Substitutions in a minibinder against a Listeria TetR family regulator

A phenylalanine on one of the target's helices lay among several other aromatic residues, in a site bordered by charged side chains and the start of the chain. The target was a TetR family regulatory protein from Listeria, possibly just one domain of it, and the design was a 93-residue minibinder. Every structure and binding effect described here was inferred by computation, and none was observed in an experiment.

Target sequence: MSSFQDYFALDIKDRINHPFQSGFDTVYMDMQLALEKQKNDDTFFKTMASFFLTEFQKDIEANIDKLTVASDIPPDLLTYIYAANLGAIMYWSQQMTEPADWAQMDTLFKAVLPVKIDL

Starting binder sequence: GKLKKELEGLSNAEKTKLITDNVVGIVMENFDVDEDKIRAVASRVADHDVKNEMPLGSFLSYMVLLEVKRQRGKSVTKKKLDEVYDELLDLLD

Co-folded model of the target and the binder:
């Protein structure tokens, strides 16, 4: 998907500080569509989940020296928390009747992530 | 799939290249698309699938055909996409 190729080509500062203004909504919608079309294919779901989590983990590992983690969280758990928080905010935004405010979504994401980027 | 025997004994890098080259070949035989972009998607997914010992087939095939659809839009039919998807599965699965 070109949307997540574009997304993961961005600087980590953009993906951590304002993921939703950087296009994560498009990445999420592409994943959601893929899952709906292939929901009865167990190998598809496993492979897709593994691919996206691996890309998030590469993202975190490549930039770990720029991150301040509140505790001694294993990198794979940090990846799961990162991905889960993005997904949770997207799911919550889809329950709203008004158009999403992506700047607000980025503020919420930063408030719940146990990681800071030092500039 | 048709490729499984050829993959035996290869390193991860050799597997990724063989898978990528064959997938790109099928796509380029069937669609008028930017090869470099197809190759970028195919190699990235194949590298992941090989390194993590994931089942080859459906996700890789979906991802490369999503790039075809992104480039061509309505000029490609669902029937043609489905035919090439099945061909990729026969290769990979």
């Amino acid at each position: 998907m070109s949307s997540f190729q574009d997304y993961f080509a961005l600087d980590i500062k953009d993906r951590i500080n304002h993921p939703f203004q950087s296009g994560f909504d498009t990445v999420y919608m592409d994943m959601q569509l893929a899952l709906e079309k292939q929901k009865n294919d167990d190998t598809f779901f496993k492979t897709m989940a593994s691919f996206f989590l691996t890309e998030f983990q590469k993202d975190i590992e490549a930039n770990i020296d720029k991150l301040t983690v509140a505790s001694d969280i294993p990198p794979d758990l940090l990846t799961y928390i990162y991905a889960a928080n993005l997904g949770a905010i997207m799911y919550w935004s889809q329950q709203m009747t008004e158009p999403a405010d992506w700047a607000q979504m980025d503020t919420l994401f930063k408030a719940v992530l146990p990681v800071k980027i030092d500039l | 799939g048709k490729l499984k025997k050829e993959l035996e004994g290869l390193s991860n890098a050799e597997k990724t290249k063989l898978i990528t080259d064959n997938v790109v070949g099928i796509v380029m035989e069937n669609f008028d698309v930017d090869e470099d972009k197809i190759r970028a998607v195919a190699s990235r997914v194949a590298d992941h699938d090989v390194k993590n010992e994931m089942p080859l087939g459906s996700f890789l095939s979906y991802m490369v055909l999503l790039e075809v659809k992104r480039q061509r839009g309505k000029s490609v039919t669902k029937k043609k996409l489905d035919e090439v998807y099945d061909e990729l599965l026969d290769l990979l699965d």

In the starting model, the binder met the target through helix 3, helix 4 and the loop between them. Binder R44, V45, H48 and F59 gathered around that phenylalanine, target F51. Each mutant was built from, and compared with, the best design so far, and all substitutions were in the binder.

Mutant 1. H48F with Y62L gave a predicted loss. Binder H48 had hydrogen-bonded to target S50 and the backbone of S50 and F51, while resting against both and T54. Binder Y62 had lain against target M1, A34 and F44. A phenylalanine ring cannot make histidine's hydrogen bonds, which may have mattered, but the mutant could not be placed reliably and the two effects could not be separated.

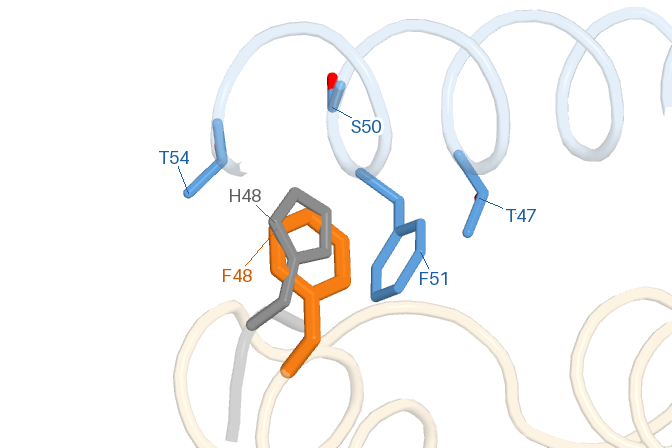
H48F near target T47, S50, F51 and T54, with the old side chain in gray, the new one in orange and target residues in blue, as in all the close-ups. Only one of the repeated predictions is pictured each time, with dashes for its possible hydrogen bonds; some don't hold up in repeat predictions, and the text doesn't count them.

Mutant 2. L66I left predicted affinity about the same. The leucine, on binder helix 4, had touched target M1, whereas the isoleucine made no lasting contact. That contact with the tip of the target chain appeared to be worth little, and the starting design was retained.

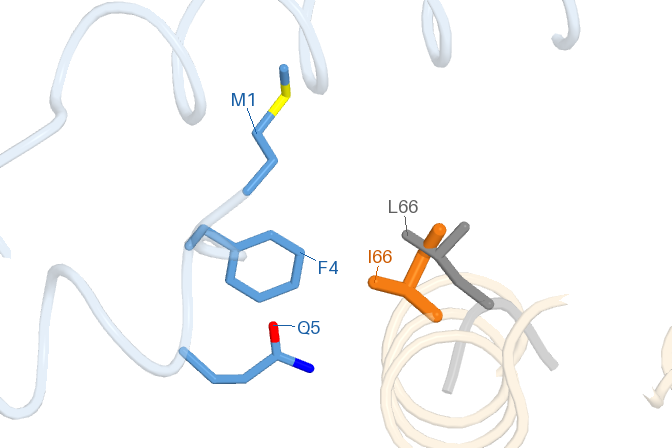
L66I with target M1, F4 and Q5.

Mutant 3. P55H with E67S was predicted to be harmless, though no help. Histidine in the binder's loop leaned on target T43, as proline had. Binder position 67 had no steady contact with the target as either glutamate or serine. The unchanged contacts fitted the unchanged outcome, and neither substitution was kept.

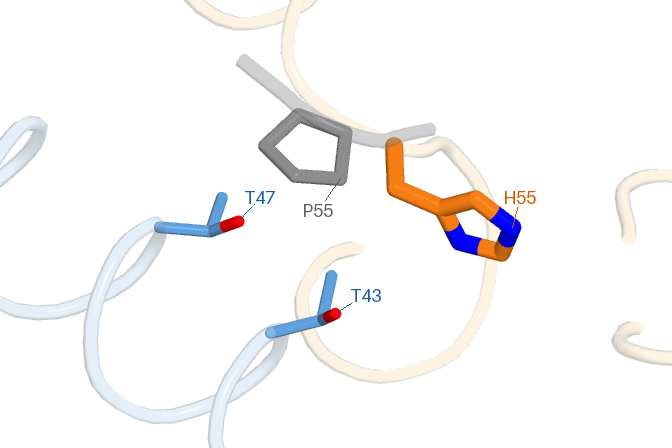
P55H with target T43 and T47.

Mutant 4. Y62K produced a large predicted gain. Lysine on binder helix 4 kept the tyrosine's packing against target A34 and F44, gave up M1, and added a hydrogen bond to the backbone of target E36. It probably suited this spot because its hydrocarbon stem could cover nonpolar surface while its amino group reached a loop carbonyl. Elsewhere, binder L66 picked up target L33 and binder R70 picked up target M1. The gain came despite the loss of the hydrogen bond from binder S58 to target D41, and a new approach of binder K78 to the like-charged target K37. This mutant became the best design so far.

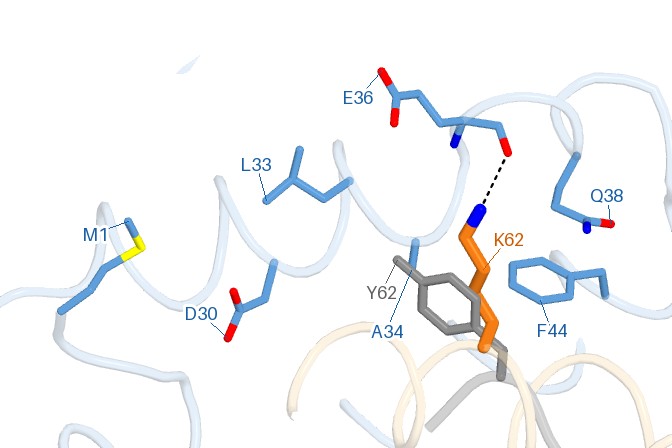
Y62K with target residues including L33, A34, E36 and F44.

Mutant 5. V45Q with R70S came out far behind in the prediction. Binder V45 had packed against target F51, but the polar glutamine only grazed F51 and T47. Binder R70 had formed a salt bridge with target D30 and lain along M1 and S3, whereas the short serine merely brushed S3. Binder R44 also lost target F51 and E55, and binder K62 lost its bond to the target E36 backbone. New contacts from binder M54, S58 and F59 evidently did not compensate for damage spread over both helices.

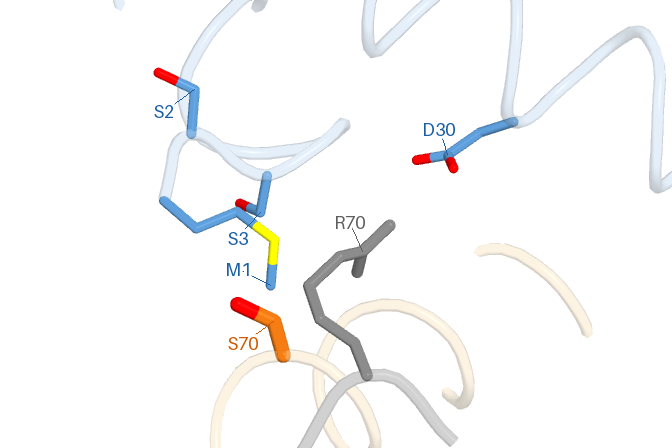
R70S with target M1, S2, S3 and D30.

Mutant 6. R44Q with K62Y was expected to be a much weaker binder. Glutamine on binder helix 3 still touched target F51 but lacked the arginine's salt bridge to target E55. The restored tyrosine covered target A34 and F44 without bonding to the E36 backbone. Binder R70 also lost target D30 and M1, and binder L66 traded target L33 for F4. Since this undid the gain of mutant 4, the reversion could have explained much of the loss, leaving the cost of R44Q uncertain.

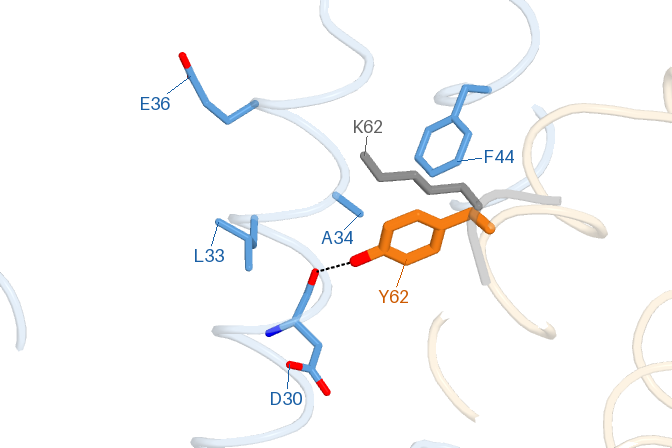
K62Y with target D30, L33, A34, E36 and F44.

Mutant 7. With L66Y and R70N, predicted affinity was far lower. Binder L66 had sat against target D30 and L33, one helical turn from R70 and its salt bridge to D30. Tyrosine may have been too bulky there, and asparagine was short and uncharged. No dependable model of the complex emerged to test either idea.

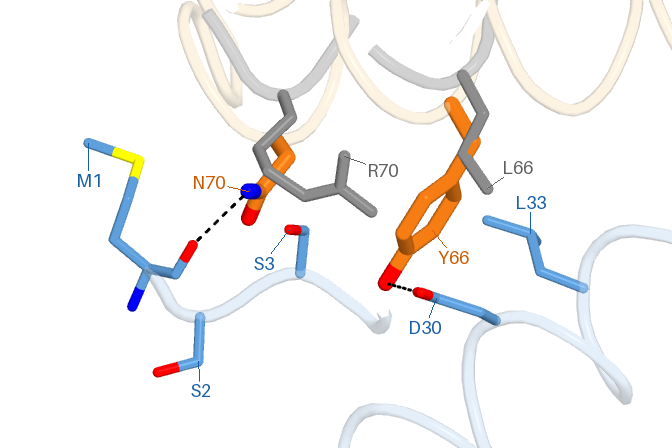
R70N and L66Y with target M1, S2, S3, D30 and L33.

Mutant 8. K37R with M54G led to a large predicted loss. Binder K37, on helix 3, had only skimmed target Q5, while binder M54 had packed from the loop onto target T47 and S50. Glycine removed that side chain and may have loosened the loop. This remained conjecture, because the mutant's position on the target was unresolved and two residues had changed.

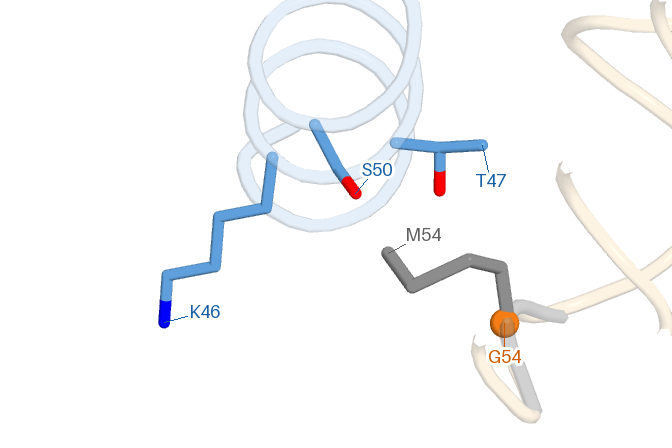
M54G, laid onto the earlier design's pose, with target K46, T47 and S50.

Mutant 9. M54K with S58L was predicted to be very harmful. Lysine put a positive charge where the binder's methionine had covered target T47 and S50, not far from the positive target K46. Leucine replaced a binder serine that had hardly reached target F44. Charge repulsion or crowding was plausible, but without a trustworthy pose neither could be confirmed.

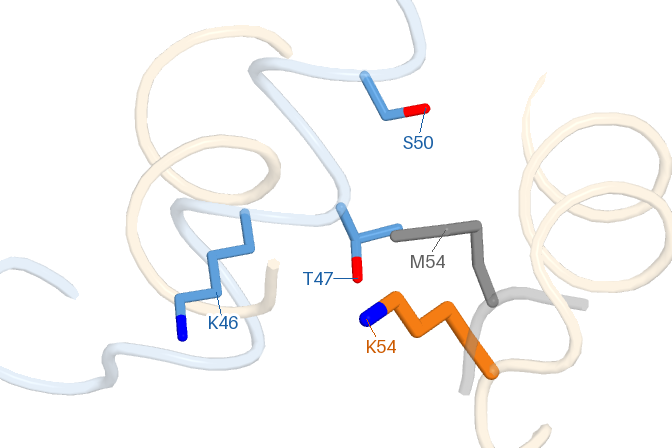
M54K, laid onto the earlier design's pose, with target K46, T47 and S50.

Mutant 10. R70M lowered predicted affinity. Methionine kept the contact with target M1 but lost both target S3 and the salt bridge to target D30. As a single substitution, it showed that a long nonpolar side chain did not fully replace arginine here in the model, most likely because the charge pairing contributed.

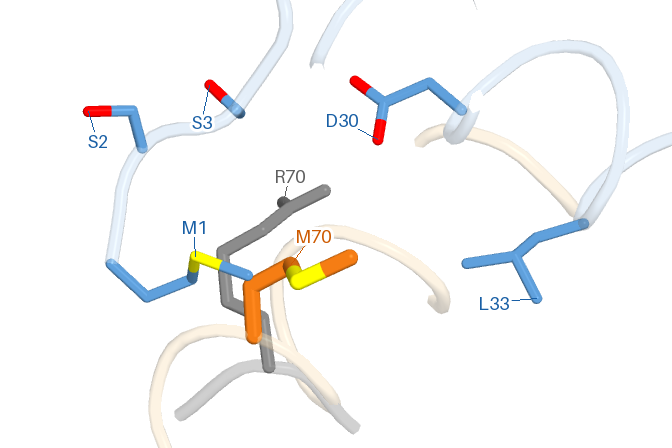
R70M with target M1, S2, S3, D30 and L33.

Mutant 11. M54L with L66I came out level in the prediction. Leucine in the binder's loop held on to target T47 but not S50, and isoleucine shifted the packing of binder position 66 from target D30 and L33 to L33 and A34. Binder F59 gained target F52, and binder R70 gained a hydrogen bond to the backbone of target S2. These conservative hydrophobic swaps seemed tolerated but brought no net benefit, so the best design so far still carried only Y62K.

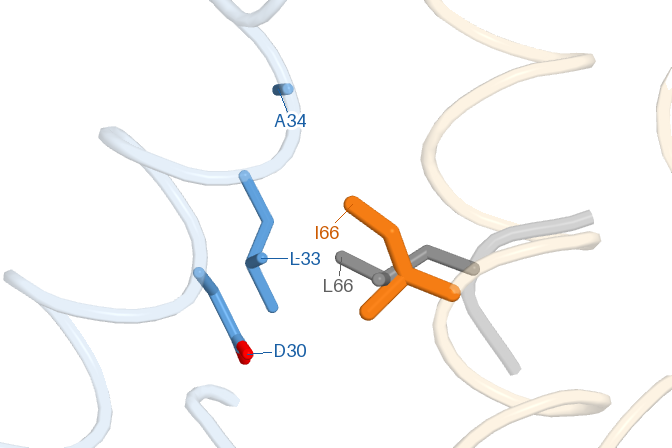
L66I with target D30, L33 and A34.

Mutant 12. S58K with L66I gave a predicted gain. Where the binder's serine had scarcely met target F44, lysine packed against the ring and formed a salt bridge with target D41. Isoleucine again settled on target L33 and A34. Like binder K62, the new lysine used both its stem and its charged tip. It was the likelier source of the gain, since L66I had brought none in mutants 2 and 11, although S58K was not tested alone. Both substitutions were carried forward.

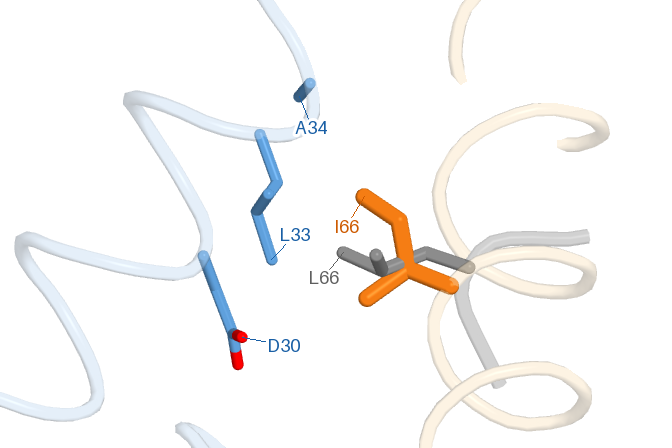
L66I with target D30, L33 and A34.

Mutant 13. For N52Q with P55I, the prediction was a much weaker binder. Binder N52, at the end of helix 3, had made only glancing contact with target S50, and binder P55 had rested on target T43. The bound arrangement became uncertain, and those modest contacts did not explain so large a loss. A change in loop shape was possible, but proline itself had been replaceable by histidine in mutant 3.

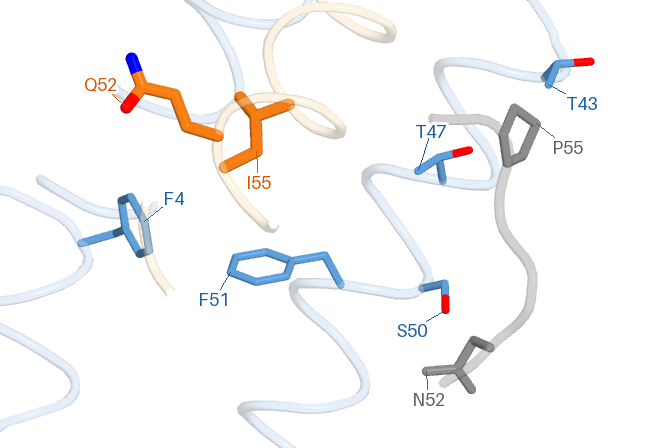
P55I and N52Q, laid onto the earlier design's pose, with target F4, T43, T47, S50 and F51.

Mutant 14. R44S with F59A sharply reduced predicted affinity. Binder F59, on helix 4, had nestled among target F44, T47, M48, F51 and F52, a largely nonpolar patch that alanine was too small to fill. Serine could not reproduce the packing of binder R44 on target F51 or its salt bridge to E55. No convincing pose was found, and either truncation, or both, could have been responsible.

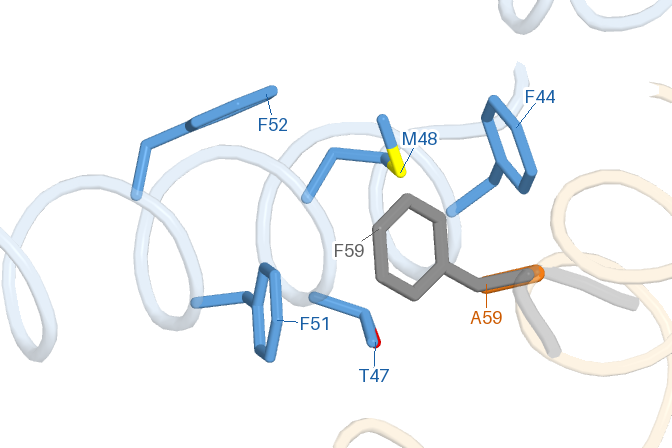
F59A with target F44, T47, M48, F51 and F52.

Mutant 15. K37R with I66L fell far behind in the prediction. Arginine replaced the binder lysine's faint contact with target Q5 by a salt bridge to target D6, and leucine touched target L33 and A34 just as isoleucine had. However, binder K62 lost its hydrogen bond to the target E36 backbone. Leucine may have subtly shifted helix 4 in this background, though the two isomers had looked interchangeable earlier. The contacts explained the size of the loss poorly, and a new salt bridge had not guaranteed a gain.

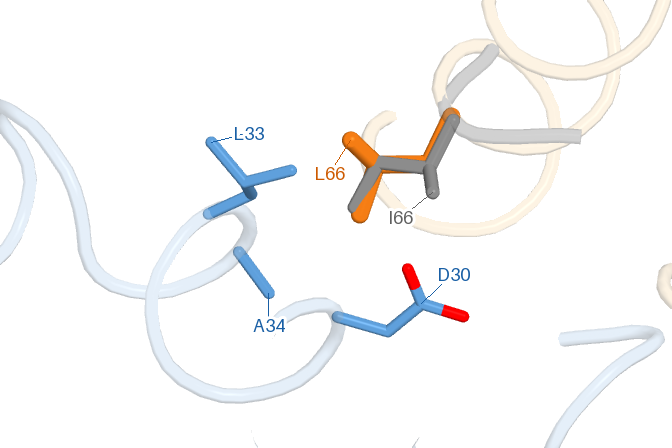
I66L with target D30, L33 and A34.

Mutant 16. R44Y with R70K resulted in a large predicted loss. Tyrosine had no positive charge to offer target E55. Lysine kept the charge of binder R70, but its shorter reach and single amino group may not have served both target D30 and the S2 backbone as arginine had. The model gave no reliable placement, so the share of each substitution was unknown.

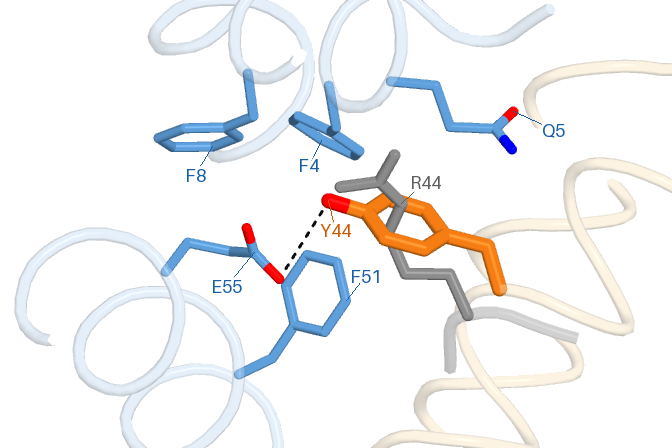
R44Y with target F4, Q5, F8, F51 and E55.

Mutant 17. K37R with D49L raised predicted affinity. Binder R37 formed a salt bridge with target D6 and a hydrogen bond with target S3, plausibly helped by arginine's broad guanidinium group. Binder position 49, also on helix 3, only grazed target T47 as either aspartate or leucine, and binder H48 lost its bond to the target S50 backbone. Because K37R had also appeared in mutants 8 and 15, both large predicted losses, its value may have depended on the accompanying substitution. D49L may have helped by removing a negative charge or favoring the helix, but its contacts gave no explanation. Both substitutions were kept.

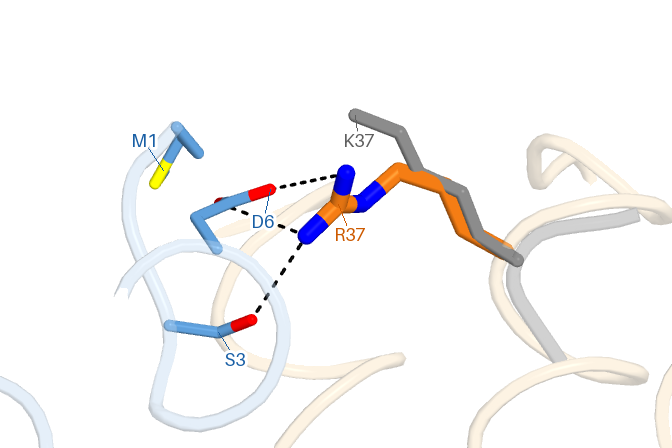
K37R with target M1, S3 and D6.

Mutant 17 was the best design overall, carrying K37R, D49L, S58K, Y62K and L66I. Its modelled interface was confident, and its predicted affinity was far higher than that of the starting design.

Final binder sequence: GKLKKELEGLSNAEKTKLITDNVVGIVMENFDVDEDRIRAVASRVADHLVKNEMPLGKFLSKMVLIEVKRQRGKSVTKKKLDEVYDELLDLLD

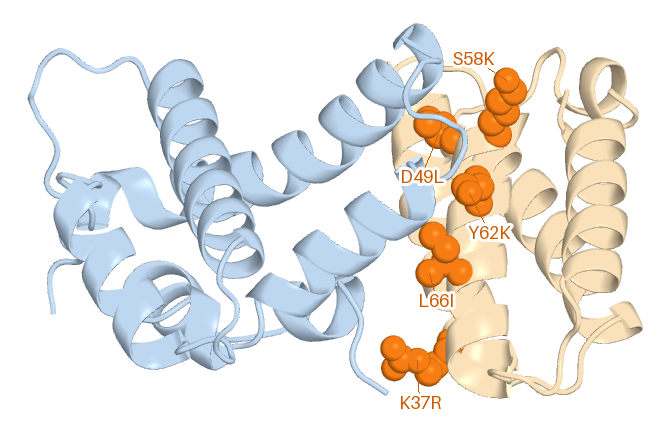
The final complex, with the target in pale blue, the binder in pale orange and the side chains that differ from the start as orange spheres.

The predictions favored a nonpolar center ringed by long, positively charged side chains. At the center, binder F59 filled the patch around target F44, M48, F51 and F52, supported by binder V45 on target F51 and binder M63 on target F4 and F52. Binder H48 added hydrogen bonds at target S50 and F51. Binder position 54 accepted methionine or leucine against target T47, and position 66 ended with isoleucine against target L33 and A34. Support for these choices came from modelled contacts and mostly from paired substitutions.

At the rim, single substitutions gave the clearest evidence: lysine was strongly favored over tyrosine at binder position 62, where it reached the target E36 backbone, and arginine over methionine at position 70, opposite target D30. The favored design also paired binder K58 with target D41, binder R44 with target E55 and binder R37 with target D6. The predictions argued against mutants that shrank the central phenylalanine, put polar residues or glycine at binder positions 45 or 54, replaced H48 or either arginine at 44 and 70, or disturbed the backbone hydrogen bond made by binder K62.